The target was a BON domain-containing protein from Actinomycetes, and the sequence used may represent just one domain of it. Its site was a set of strands with adjoining loops and a little helix, and the binder was an antibody Fv.

Target sequence: MTHQPAPTGRDRAWYEIRLQGQLGTHWATRFDGMTLTALEDGTTVLHGPVADQAALHGLLRQLGDIGITLLSVHQHDPATSTTPATEQGD

Starting Fv: VH: QVQLQESGPGLVKPSQTLSLTCSFSGFSLDDYGSSVGWIRQPSGKGLEWLAHIYGGGGDVYNPSLKSRLTISKDTSKNQVSLKITSVTAADTAVYFCARDFSYSKVFESWGQGTLVTVSS VL: DIQMTQSTSSLSASVGDRVTITCRASQSISDQLNWYQQKPGKAVKLLIYWADRLESGVPSRFSGSGSGTDYTLTISSLQQEDFATYFCQQNKGYSVTFGQGTKLEIK

The predicted pose of the binder on its target:
Amino acid sequence: MTHQPAPTGRDRAWYEIRLQGQLGTHWATRFDGMTLTALEDGTTVLHGPVADQAALHGLLRQLGDIGITLLSVHQHDPATSTTPATEQGD
Amino acid sequence: QVQLQESGPGLVKPSQTLSLTCSFSGFSLDDYGSSVGWIRQPSGKGLEWLAHIYGGGGDVYNPSLKSRLTISKDTSKNQVSLKITSVTAADTAVYFCARDFSYSKVFESWGQGTLVTVSS
Amino acid sequence: DIQMTQSTSSLSASVGDRVTITCRASQSISDQLNWYQQKPGKAVKLLIYWADRLESGVPSRFSGSGSGTDYTLTISSLQQEDFATYFCQQNKGYSVTFGQGTKLEIK
Repeated sequence: MTHQPAPTGRDRAWYEIRLQGQLGTHWATRFDGMTLTALEDGTTVLHGPVADQAALHGLLRQLGDIGITLLSVHQHDPATSTTPATEQGD
Repeated sequence: QVQLQESGPGLVKPSQTLSLTCSFSGFSLDDYGSSVGWIRQPSGKGLEWLAHIYGGGGDVYNPSLKSRLTISKDTSKNQVSLKITSVTAADTAVYFCARDFSYSKVFESWGQGTLVTVSS
Repeated sequence: DIQMTQSTSSLSASVGDRVTITCRASQSISDQLNWYQQKPGKAVKLLIYWADRLESGVPSRFSGSGSGTDYTLTISSLQQEDFATYFCQQNKGYSVTFGQGTKLEIK
């Protein structure tokens, strides 16, 4: 495979996956399309688009194979970032 | 609509602590994944990220500046504050606060910036 | 840290021109690249996120492209209000970093 065009999941659901512990920086290259945030409380958050449910379960399986504790998985709609004005009541 | 506004001292003497406040409206830090970050720009230079704070707790700092930075929030006042200790002329810059959400690190809304000059 | 390089510090162009601004990352950033517009005395404006996604309210003459380490912002028909400095920014790494900026001057 000589090249890969832009990810097919850019119109798909976006996820935040919270982990107990810190991932080494080399893991950033293993999880293409995911933004990693290492919080001061020792947790890690992965954020990014996921193509479908099969891809999500594959990602979670990879995390489980590493042995890191999964704290949460949140799905969110990218469009909600553009209309925040009256949503804080929920 | 989301709005952010920075306020600061304007002028600070070397070795003092610089204190900045970001006041915002149109969102709450209580929203999951919501955060406010600070970015600065010295005159005629590029943008430098300083720190972020998330509503559910958790801070992230630029490692090169971490020992001098403290970010804090007052969720009830819709304010985020940044302190920079032991300032020098190199800290002279326009300081911006900006919002991202869901841990994206994409700064979708910015304040207009406030100039801070470090001068004796 | 992932370093972002904008090799061109300034460009001159005329209204109506097609303008391309480039940005290179020190390592692959998997399309996690955003473009901002800065005008003096004004809030910075997000134009493009995740390499090629146009932010709401941004004119369609702006577009983003690229992959891996090399990314571009294109303005298809330059307007007078596009005189500004343009920054790229990566959101792949733990730390956020910006390019040095490219100042676009209208001839």

Numbering runs sequentially along each chain and follows no antibody scheme. At the start, the heavy chain lay over target Glu16, Arg18, Thr37, Leu39 and His47, while the light chain covered target Trp14 and the stretch from Asp32 to Ala38. Nothing here was measured experimentally; structures and binding effects alike were computed. Each mutant was made from, and compared with, the best design so far, called the reference.

## Mutant 1: light-chain 53

Against the reference, light-chain p.Arg53Trp likely tied on predicted binding. The CDR-L2 arginine had rested against target Trp14, and the tryptophan kept that contact while also reaching target Arg10. Elsewhere, heavy-chain Tyr32 met target His76, and light-chain Trp50 left target Gly33. Either large side chain apparently served here, and the edit was not kept.

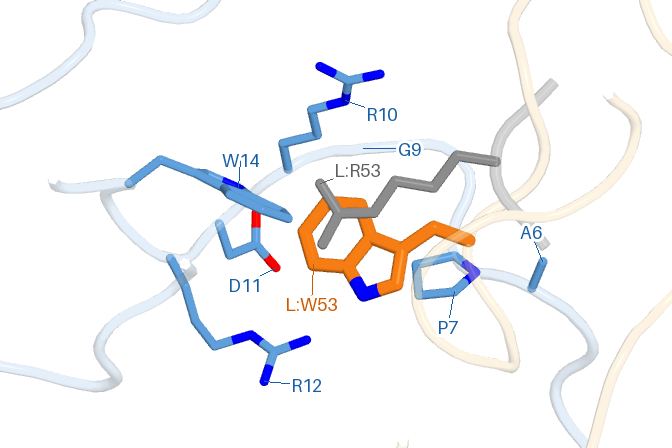
Light-chain p.Arg53Trp near target Arg10 and Trp14, with the old side chain gray, the new one orange and target residues blue. These views use one predicted model apiece and draw its polar contacts as dashes; only those that persist from model to model count as bonds in the text.

## Mutant 2: light-chain 92

For the light-chain p.Lys92Leu mutant, computed affinity held steady. The CDR-L3 lysine's salt bridge to target Asp32 gave way to leucine packing against target Ala28. The Fv shifted, bringing the heavy-chain Gly56 backbone into a hydrogen bond with target Arg18 and drawing light-chain Arg53 off target Trp14. The salt bridge thus seemed replaceable, but with no gain the lysine stayed.

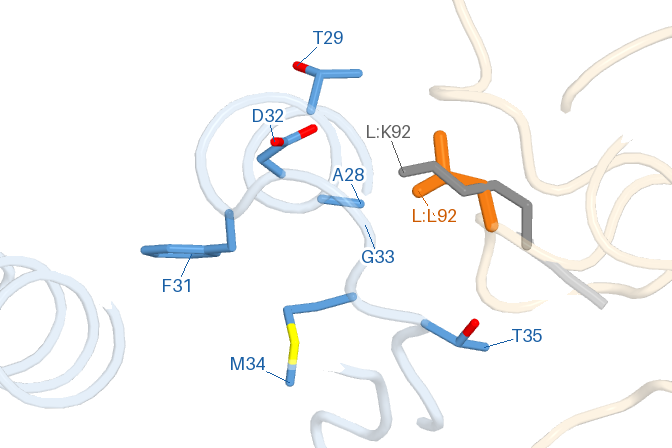
Light-chain p.Lys92Leu beside target Ala28, Thr29 and Asp32.

## Mutant 3: heavy-chain 105

With heavy-chain p.Lys105Arg, the Fv was predicted to bind more weakly than the reference. This CDR-H3 lysine had lain across target Thr35 and Thr37 and hydrogen-bonded to the backbone of Leu36 between them. The mutant could not be placed reliably. Since the charge was conserved, the broader guanidinium group may have fitted poorly where a slim amine had sat. Lysine was retained.

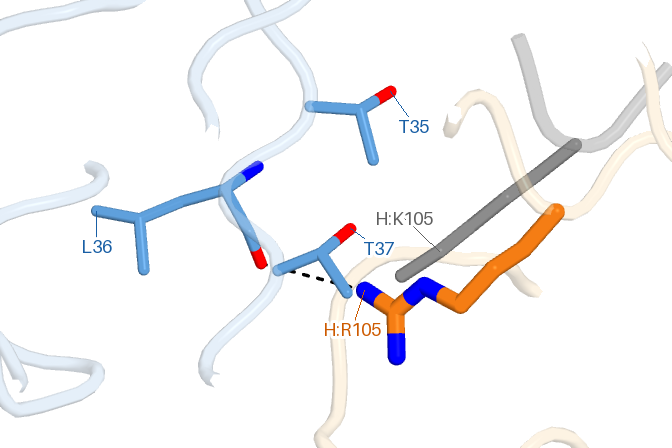
Heavy-chain p.Lys105Arg with target Thr35, Leu36 and Thr37.

## Mutant 4: light-chain 92

Light-chain p.Lys92Arg was binding-neutral in the model. Although still positive, the arginine gave up the salt bridge to target Asp32 and hydrogen-bonded to the backbone of target Thr29 and Phe31. It looked like an even trade of polar interactions, and the reference was unchanged.

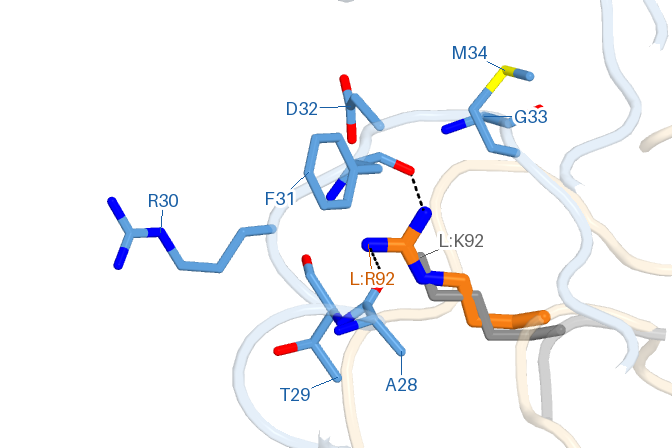
Light-chain p.Lys92Arg near target Thr29, Phe31 and Asp32.

## Mutant 5: heavy-chain 59, light-chain 52

When heavy-chain p.Asp59Asn and light-chain p.Asp52Glu were applied, predicted binding went up. In CDR-H2, Asn59 preserved the main-chain hydrogen bond to target Glu40. In CDR-L2, Glu52 lost the aspartate's salt bridge to target Arg10 and found no lasting partner. The Fv resettled, with heavy-chain Lys66 packing against target Glu40 and heavy-chain Tyr32 and Phe101 against target His76. Removing a negative charge beside Glu40 may have eased repulsion, though neither edit was tested alone. Both were carried forward.

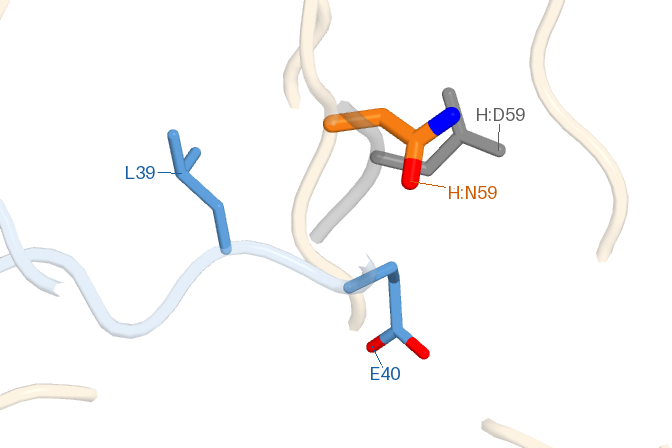
Heavy-chain p.Asp59Asn alongside target Leu39 and Glu40.

## Mutant 6: heavy-chain 103

Heavy-chain p.Tyr103Val amounted to a large downgrade in predicted binding. The CDR-H3 tyrosine had spread over target Glu16, Thr37, Leu39, Val45 and His47 and hydrogen-bonded to Arg18. No trustworthy arrangement emerged for the mutant. A short, branched valine presumably could neither cover that surface nor reach the arginine, and the edit was dropped.

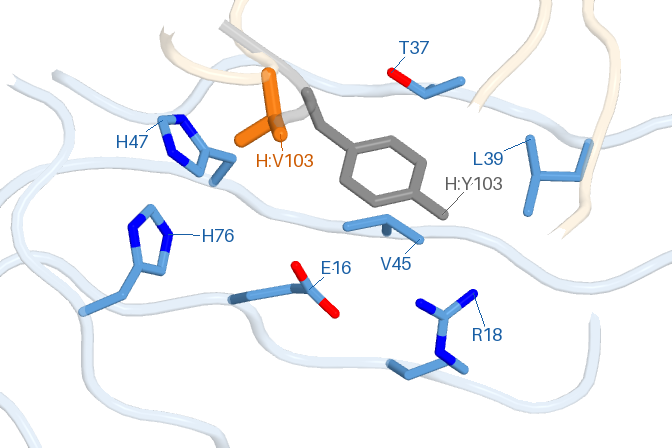
Heavy-chain p.Tyr103Val, laid onto the earlier design's pose, among target Arg18, Thr37, Val45 and His47.

## Mutant 7: heavy-chain 60

Against the reference, heavy-chain p.Val60Gln likely won on predicted binding, and by a wide margin. Valine and glutamine alike only grazed target Thr37, Ala38 and Glu40, so this CDR-H2 position's own contacts did not explain the gain. New backbone hydrogen bonds appeared elsewhere, from heavy-chain Tyr61 to target Glu40 and from light-chain Lys92 to target Leu36, suggesting an indirect effect on how the loops sat. This mutant became the reference.

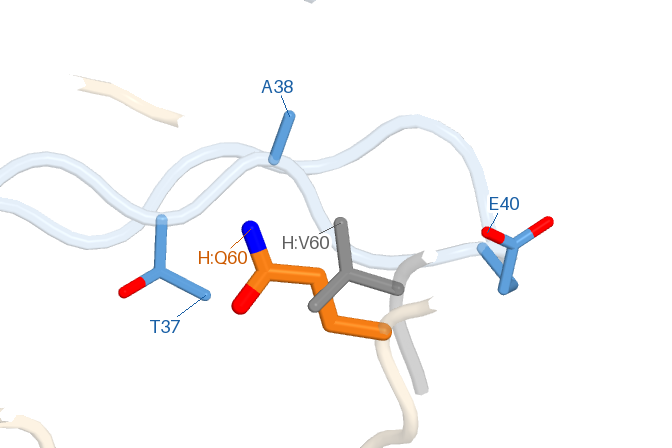
Heavy-chain p.Val60Gln near target Thr37, Ala38 and Glu40.

## Mutant 8: heavy-chain 61 and 103

For the mutant combining heavy-chain p.Tyr61Phe and p.Tyr103Phe, computed affinity declined steeply. Tyr61 had engaged target Glu40 through packing and a backbone hydrogen bond, while Tyr103 had covered the strands and bonded to target Arg18. Each edit removed only a hydroxyl, yet the binding mode became uncertain. Losing the bond to Arg18 was a plausible cause, but the pairing left that unproven. Both tyrosines stayed.

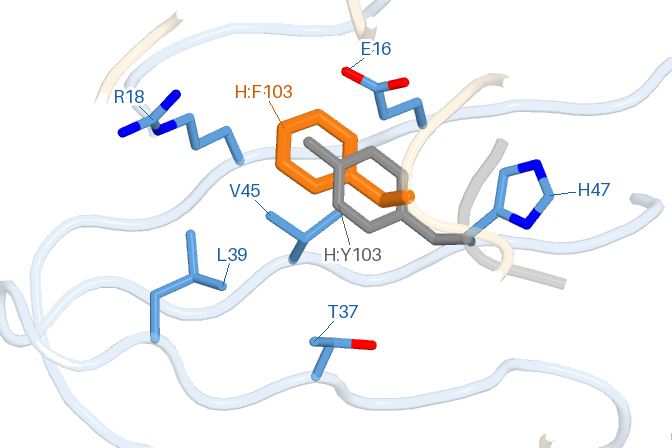
Heavy-chain p.Tyr103Phe with target Glu16, Arg18, Thr37 and His47.

## Mutant 9: heavy-chain 33 and 102

Carrying heavy-chain p.Gly33Arg and p.Ser102Ala, the Fv was predicted to bind more strongly than the reference. The CDR-H1 glycine had made no stable contact, and the arginine merely brushed target Thr80 and Thr82. In CDR-H3, alanine still leaned on target His47 but gave up the serine's hydrogen bonds to target Glu16, His47 and His76. Heavy-chain Glu108 gained packing with target Pro84, while heavy-chain Tyr32 left target Glu16.

Buried polar groups must shed water, so the lost bonds may have been worth little overall. Still, the contacts offered no clear explanation, and neither edit could be credited separately. Both entered the reference.

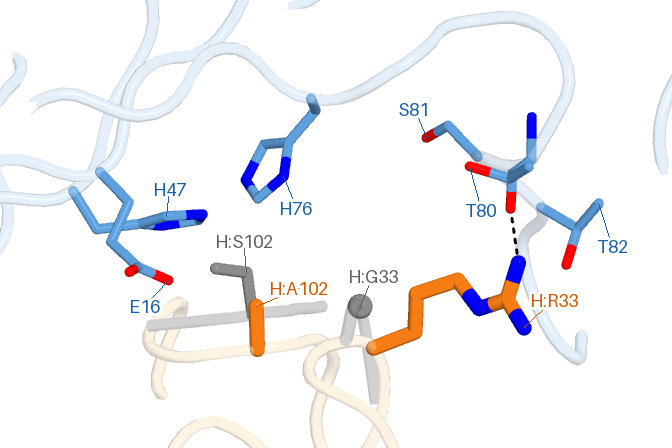
Heavy-chain p.Ser102Ala and p.Gly33Arg with target Glu16, His47, His76, Thr80 and Thr82.

## Mutant 10: heavy-chain 103, light-chain 52

Together, heavy-chain p.Tyr103Pro and light-chain p.Glu52Asp severely hindered modelled binding. Tyr103 had bonded to target Arg18 and covered target Thr37, Val45 and His47, whereas Glu52 had no consistent partner. The complex could not be modelled with confidence. Proline was the likelier culprit, since it removed the aromatic ring and constrained the backbone, while Asp52 had been accommodated in the starting design. Neither edit was kept.

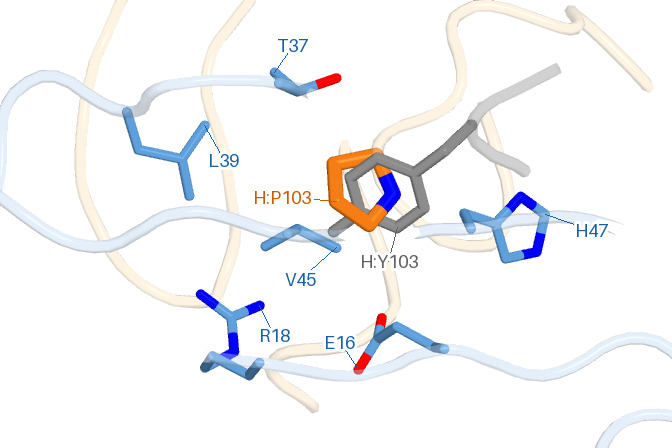
Heavy-chain p.Tyr103Pro among target Arg18, Thr37, Val45 and His47.

## Mutant 11: heavy-chain 104 and 108

With heavy-chain p.Ser104Leu and p.Glu108Ala applied, predicted binding went down. Ser104 had only skimmed target Thr35 and His47; leucine packed against target Trp14 and His47 and made a backbone hydrogen bond to Thr35. Ala108 lost the glutamate's contact with target Pro84. The Fv moved, separating heavy-chain Ala102 from target His47 and breaking the main-chain bond between light-chain Lys92 and target Leu36. The added bulk in CDR-H3 may have displaced more than it supplied, although the two edits were not separated. The reference stood.

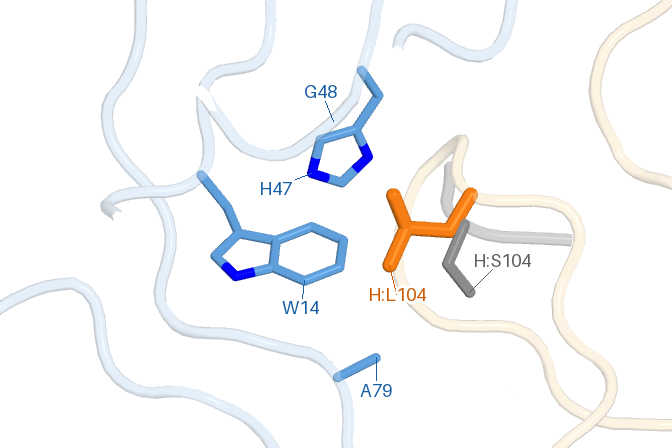
Heavy-chain p.Ser104Leu beside target Trp14 and His47.

## Mutant 12: light-chain 27 and 93

Light-chain p.Gln27Thr and p.Gly93Tyr made a neutral pair for predicted binding. In CDR-L1, the shorter threonine scarcely reached target Thr29, where glutamine had packed. In CDR-L3, a glycine with only glancing contact to target Leu36 became a tyrosine lying against target Thr25, Ala28 and Thr29. Covering more of this helical edge brought no net benefit, and the pair was set aside.

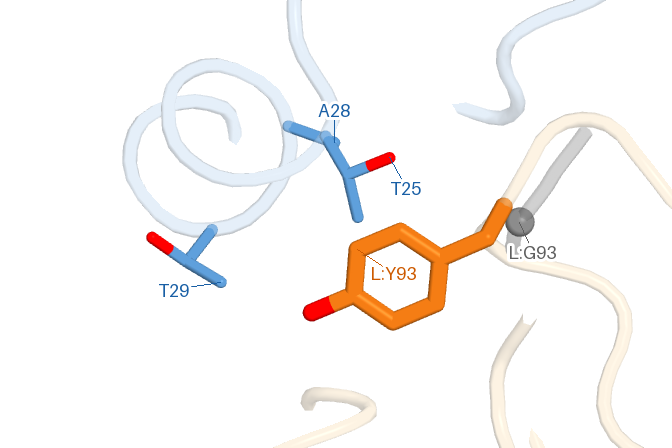
Light-chain p.Gly93Tyr near target Thr25, Ala28 and Thr29.

## Mutant 13: heavy-chain 99 and 105

Against the reference, heavy-chain p.Arg99Lys with p.Lys105Phe likely lost heavily on predicted binding. Position 99 gave up only a marginal contact with target Pro84. Phe105 still touched target Thr35, but lacked the lysine's packing against target Thr37 and its hydrogen bonds to Thr37 and the Leu36 backbone, and the Fv shifted. Alongside the earlier arginine result, this suggested a need for a slender hydrogen-bond donor at 105, though position 99 may have contributed. Both edits were discarded.

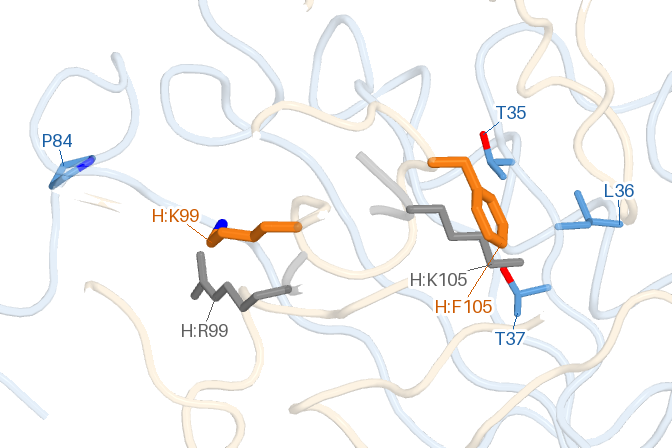
Heavy-chain p.Lys105Phe and p.Arg99Lys with target Thr35, Leu36, Thr37 and Pro84.

## Mutant 14: heavy-chain 32 and 102

For heavy-chain p.Tyr32Asn with p.Ala102Thr, computed affinity stayed about level. Asn32 lost the CDR-H1 tyrosine's packing against target His76. Thr102 picked up that histidine and hydrogen-bonded to target His47, against which alanine had simply rested. The changes may have offset each other, or each may have mattered little. Neither was adopted.

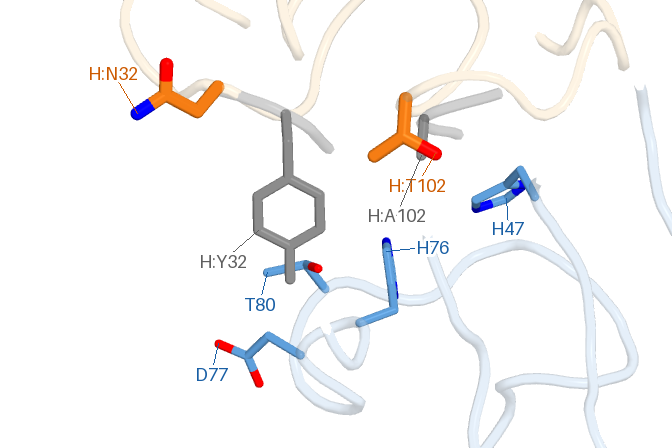
Heavy-chain p.Ala102Thr and p.Tyr32Asn near target His47 and His76.

## Mutant 15: heavy-chain 33, light-chain 92

The Fv with heavy-chain p.Arg33His and light-chain p.Lys92Phe was predicted to bind far more weakly than the reference. His33 settled against target Thr80, which arginine had only brushed. Phe92 kept contact with target Thr29 but lost the lysine's hydrogen bonds to the target backbone at Phe31 and Leu36. Nearby, light-chain Gln32 lost its bond to target Gly33, and heavy-chain Lys105 came off target Thr35.

Because leucine had been tolerated at 92 in an earlier background, lost charge alone was an unconvincing explanation. The rigid ring may have disturbed its neighbours, or the histidine may have been costly. The reference was retained.

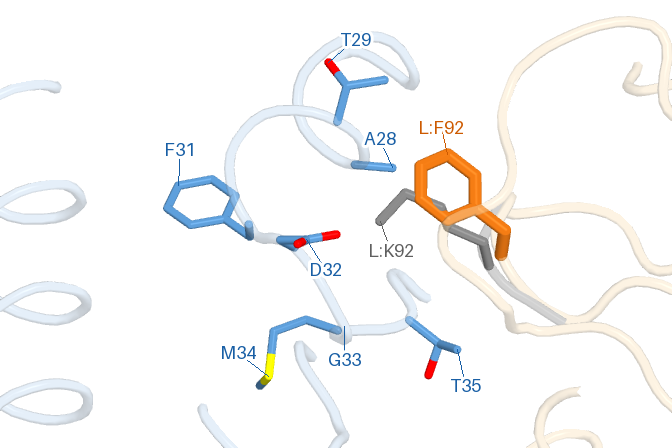
Light-chain p.Lys92Phe beside target Thr29, Phe31 and Asp32.

## Mutant 16: light-chain 50 and 94

Light-chain p.Trp50Phe and p.Tyr94Asp together hindered predicted binding. Trp50 had spanned target Thr8, Trp14, Gly33 and Pro49, whereas phenylalanine hardly reached Gly33. Asp94 kept the tyrosine's contacts with target Leu36 and Ala38 and bonded to the Ala38 backbone, but lost packing against target Thr37 and Thr44 and the bond to the Leu23 backbone. Both edits reduced aromatic coverage, which probably explained the decline, though their shares were unknown. Neither was kept.

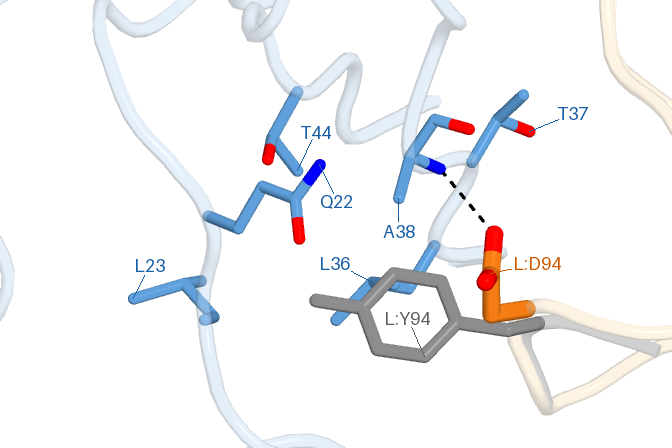
Light-chain p.Tyr94Asp with target Leu23, Leu36, Thr37, Ala38 and Thr44.

## The resulting design

The best design was mutant 9, predicted to bind far better than the start. It carried heavy-chain p.Gly33Arg, p.Asp59Asn, p.Val60Gln and p.Ser102Ala, plus light-chain p.Asp52Glu, and its interface was modelled with confidence.

Final Fv: VH: QVQLQESGPGLVKPSQTLSLTCSFSGFSLDDYRSSVGWIRQPSGKGLEWLAHIYGGGGNQYNPSLKSRLTISKDTSKNQVSLKITSVTAADTAVYFCARDFAYSKVFESWGQGTLVTVSS VL: DIQMTQSTSSLSASVGDRVTITCRASQSISDQLNWYQQKPGKAVKLLIYWAERLESGVPSRFSGSGSGTDYTLTISSLQQEDFATYFCQQNKGYSVTFGQGTKLEIK

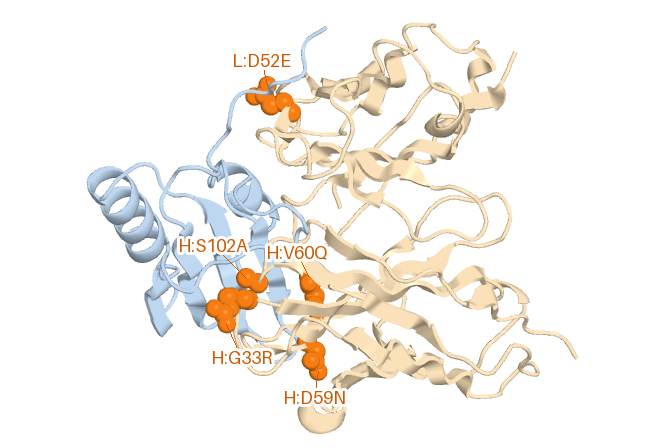
The whole final complex, with the target pale blue, the binder pale orange and side chains that differ from the start as orange spheres.

Above all, the predictions favored a binder that gripped the target strand around Thr35 to Leu39 with two heavy-chain residues: a tyrosine at 103, covering the strands and bonding to target Arg18, and a lysine at 105, reaching the target's Leu36 backbone. Large aromatics at light-chain 50 and 94, tested only together, appeared to support that core.

Around it, the predictions favored glutamine at heavy-chain 60, the only gain traced to a single edit. Neutral asparagine at heavy-chain 59, beside target Glu40, was favored together with light-chain Glu52, as was a small alanine at heavy-chain 102 together with heavy-chain Arg33. Light-chain 53 accepted arginine or tryptophan, and light-chain 92 accepted lysine, arginine or leucine.

The predictions argued against replacing heavy-chain Tyr103 or Lys105, even conservatively. On the weaker evidence of paired edits, they also discouraged shrinking the light-chain aromatics, adding bulk at heavy-chain 104 and placing phenylalanine at light-chain 92.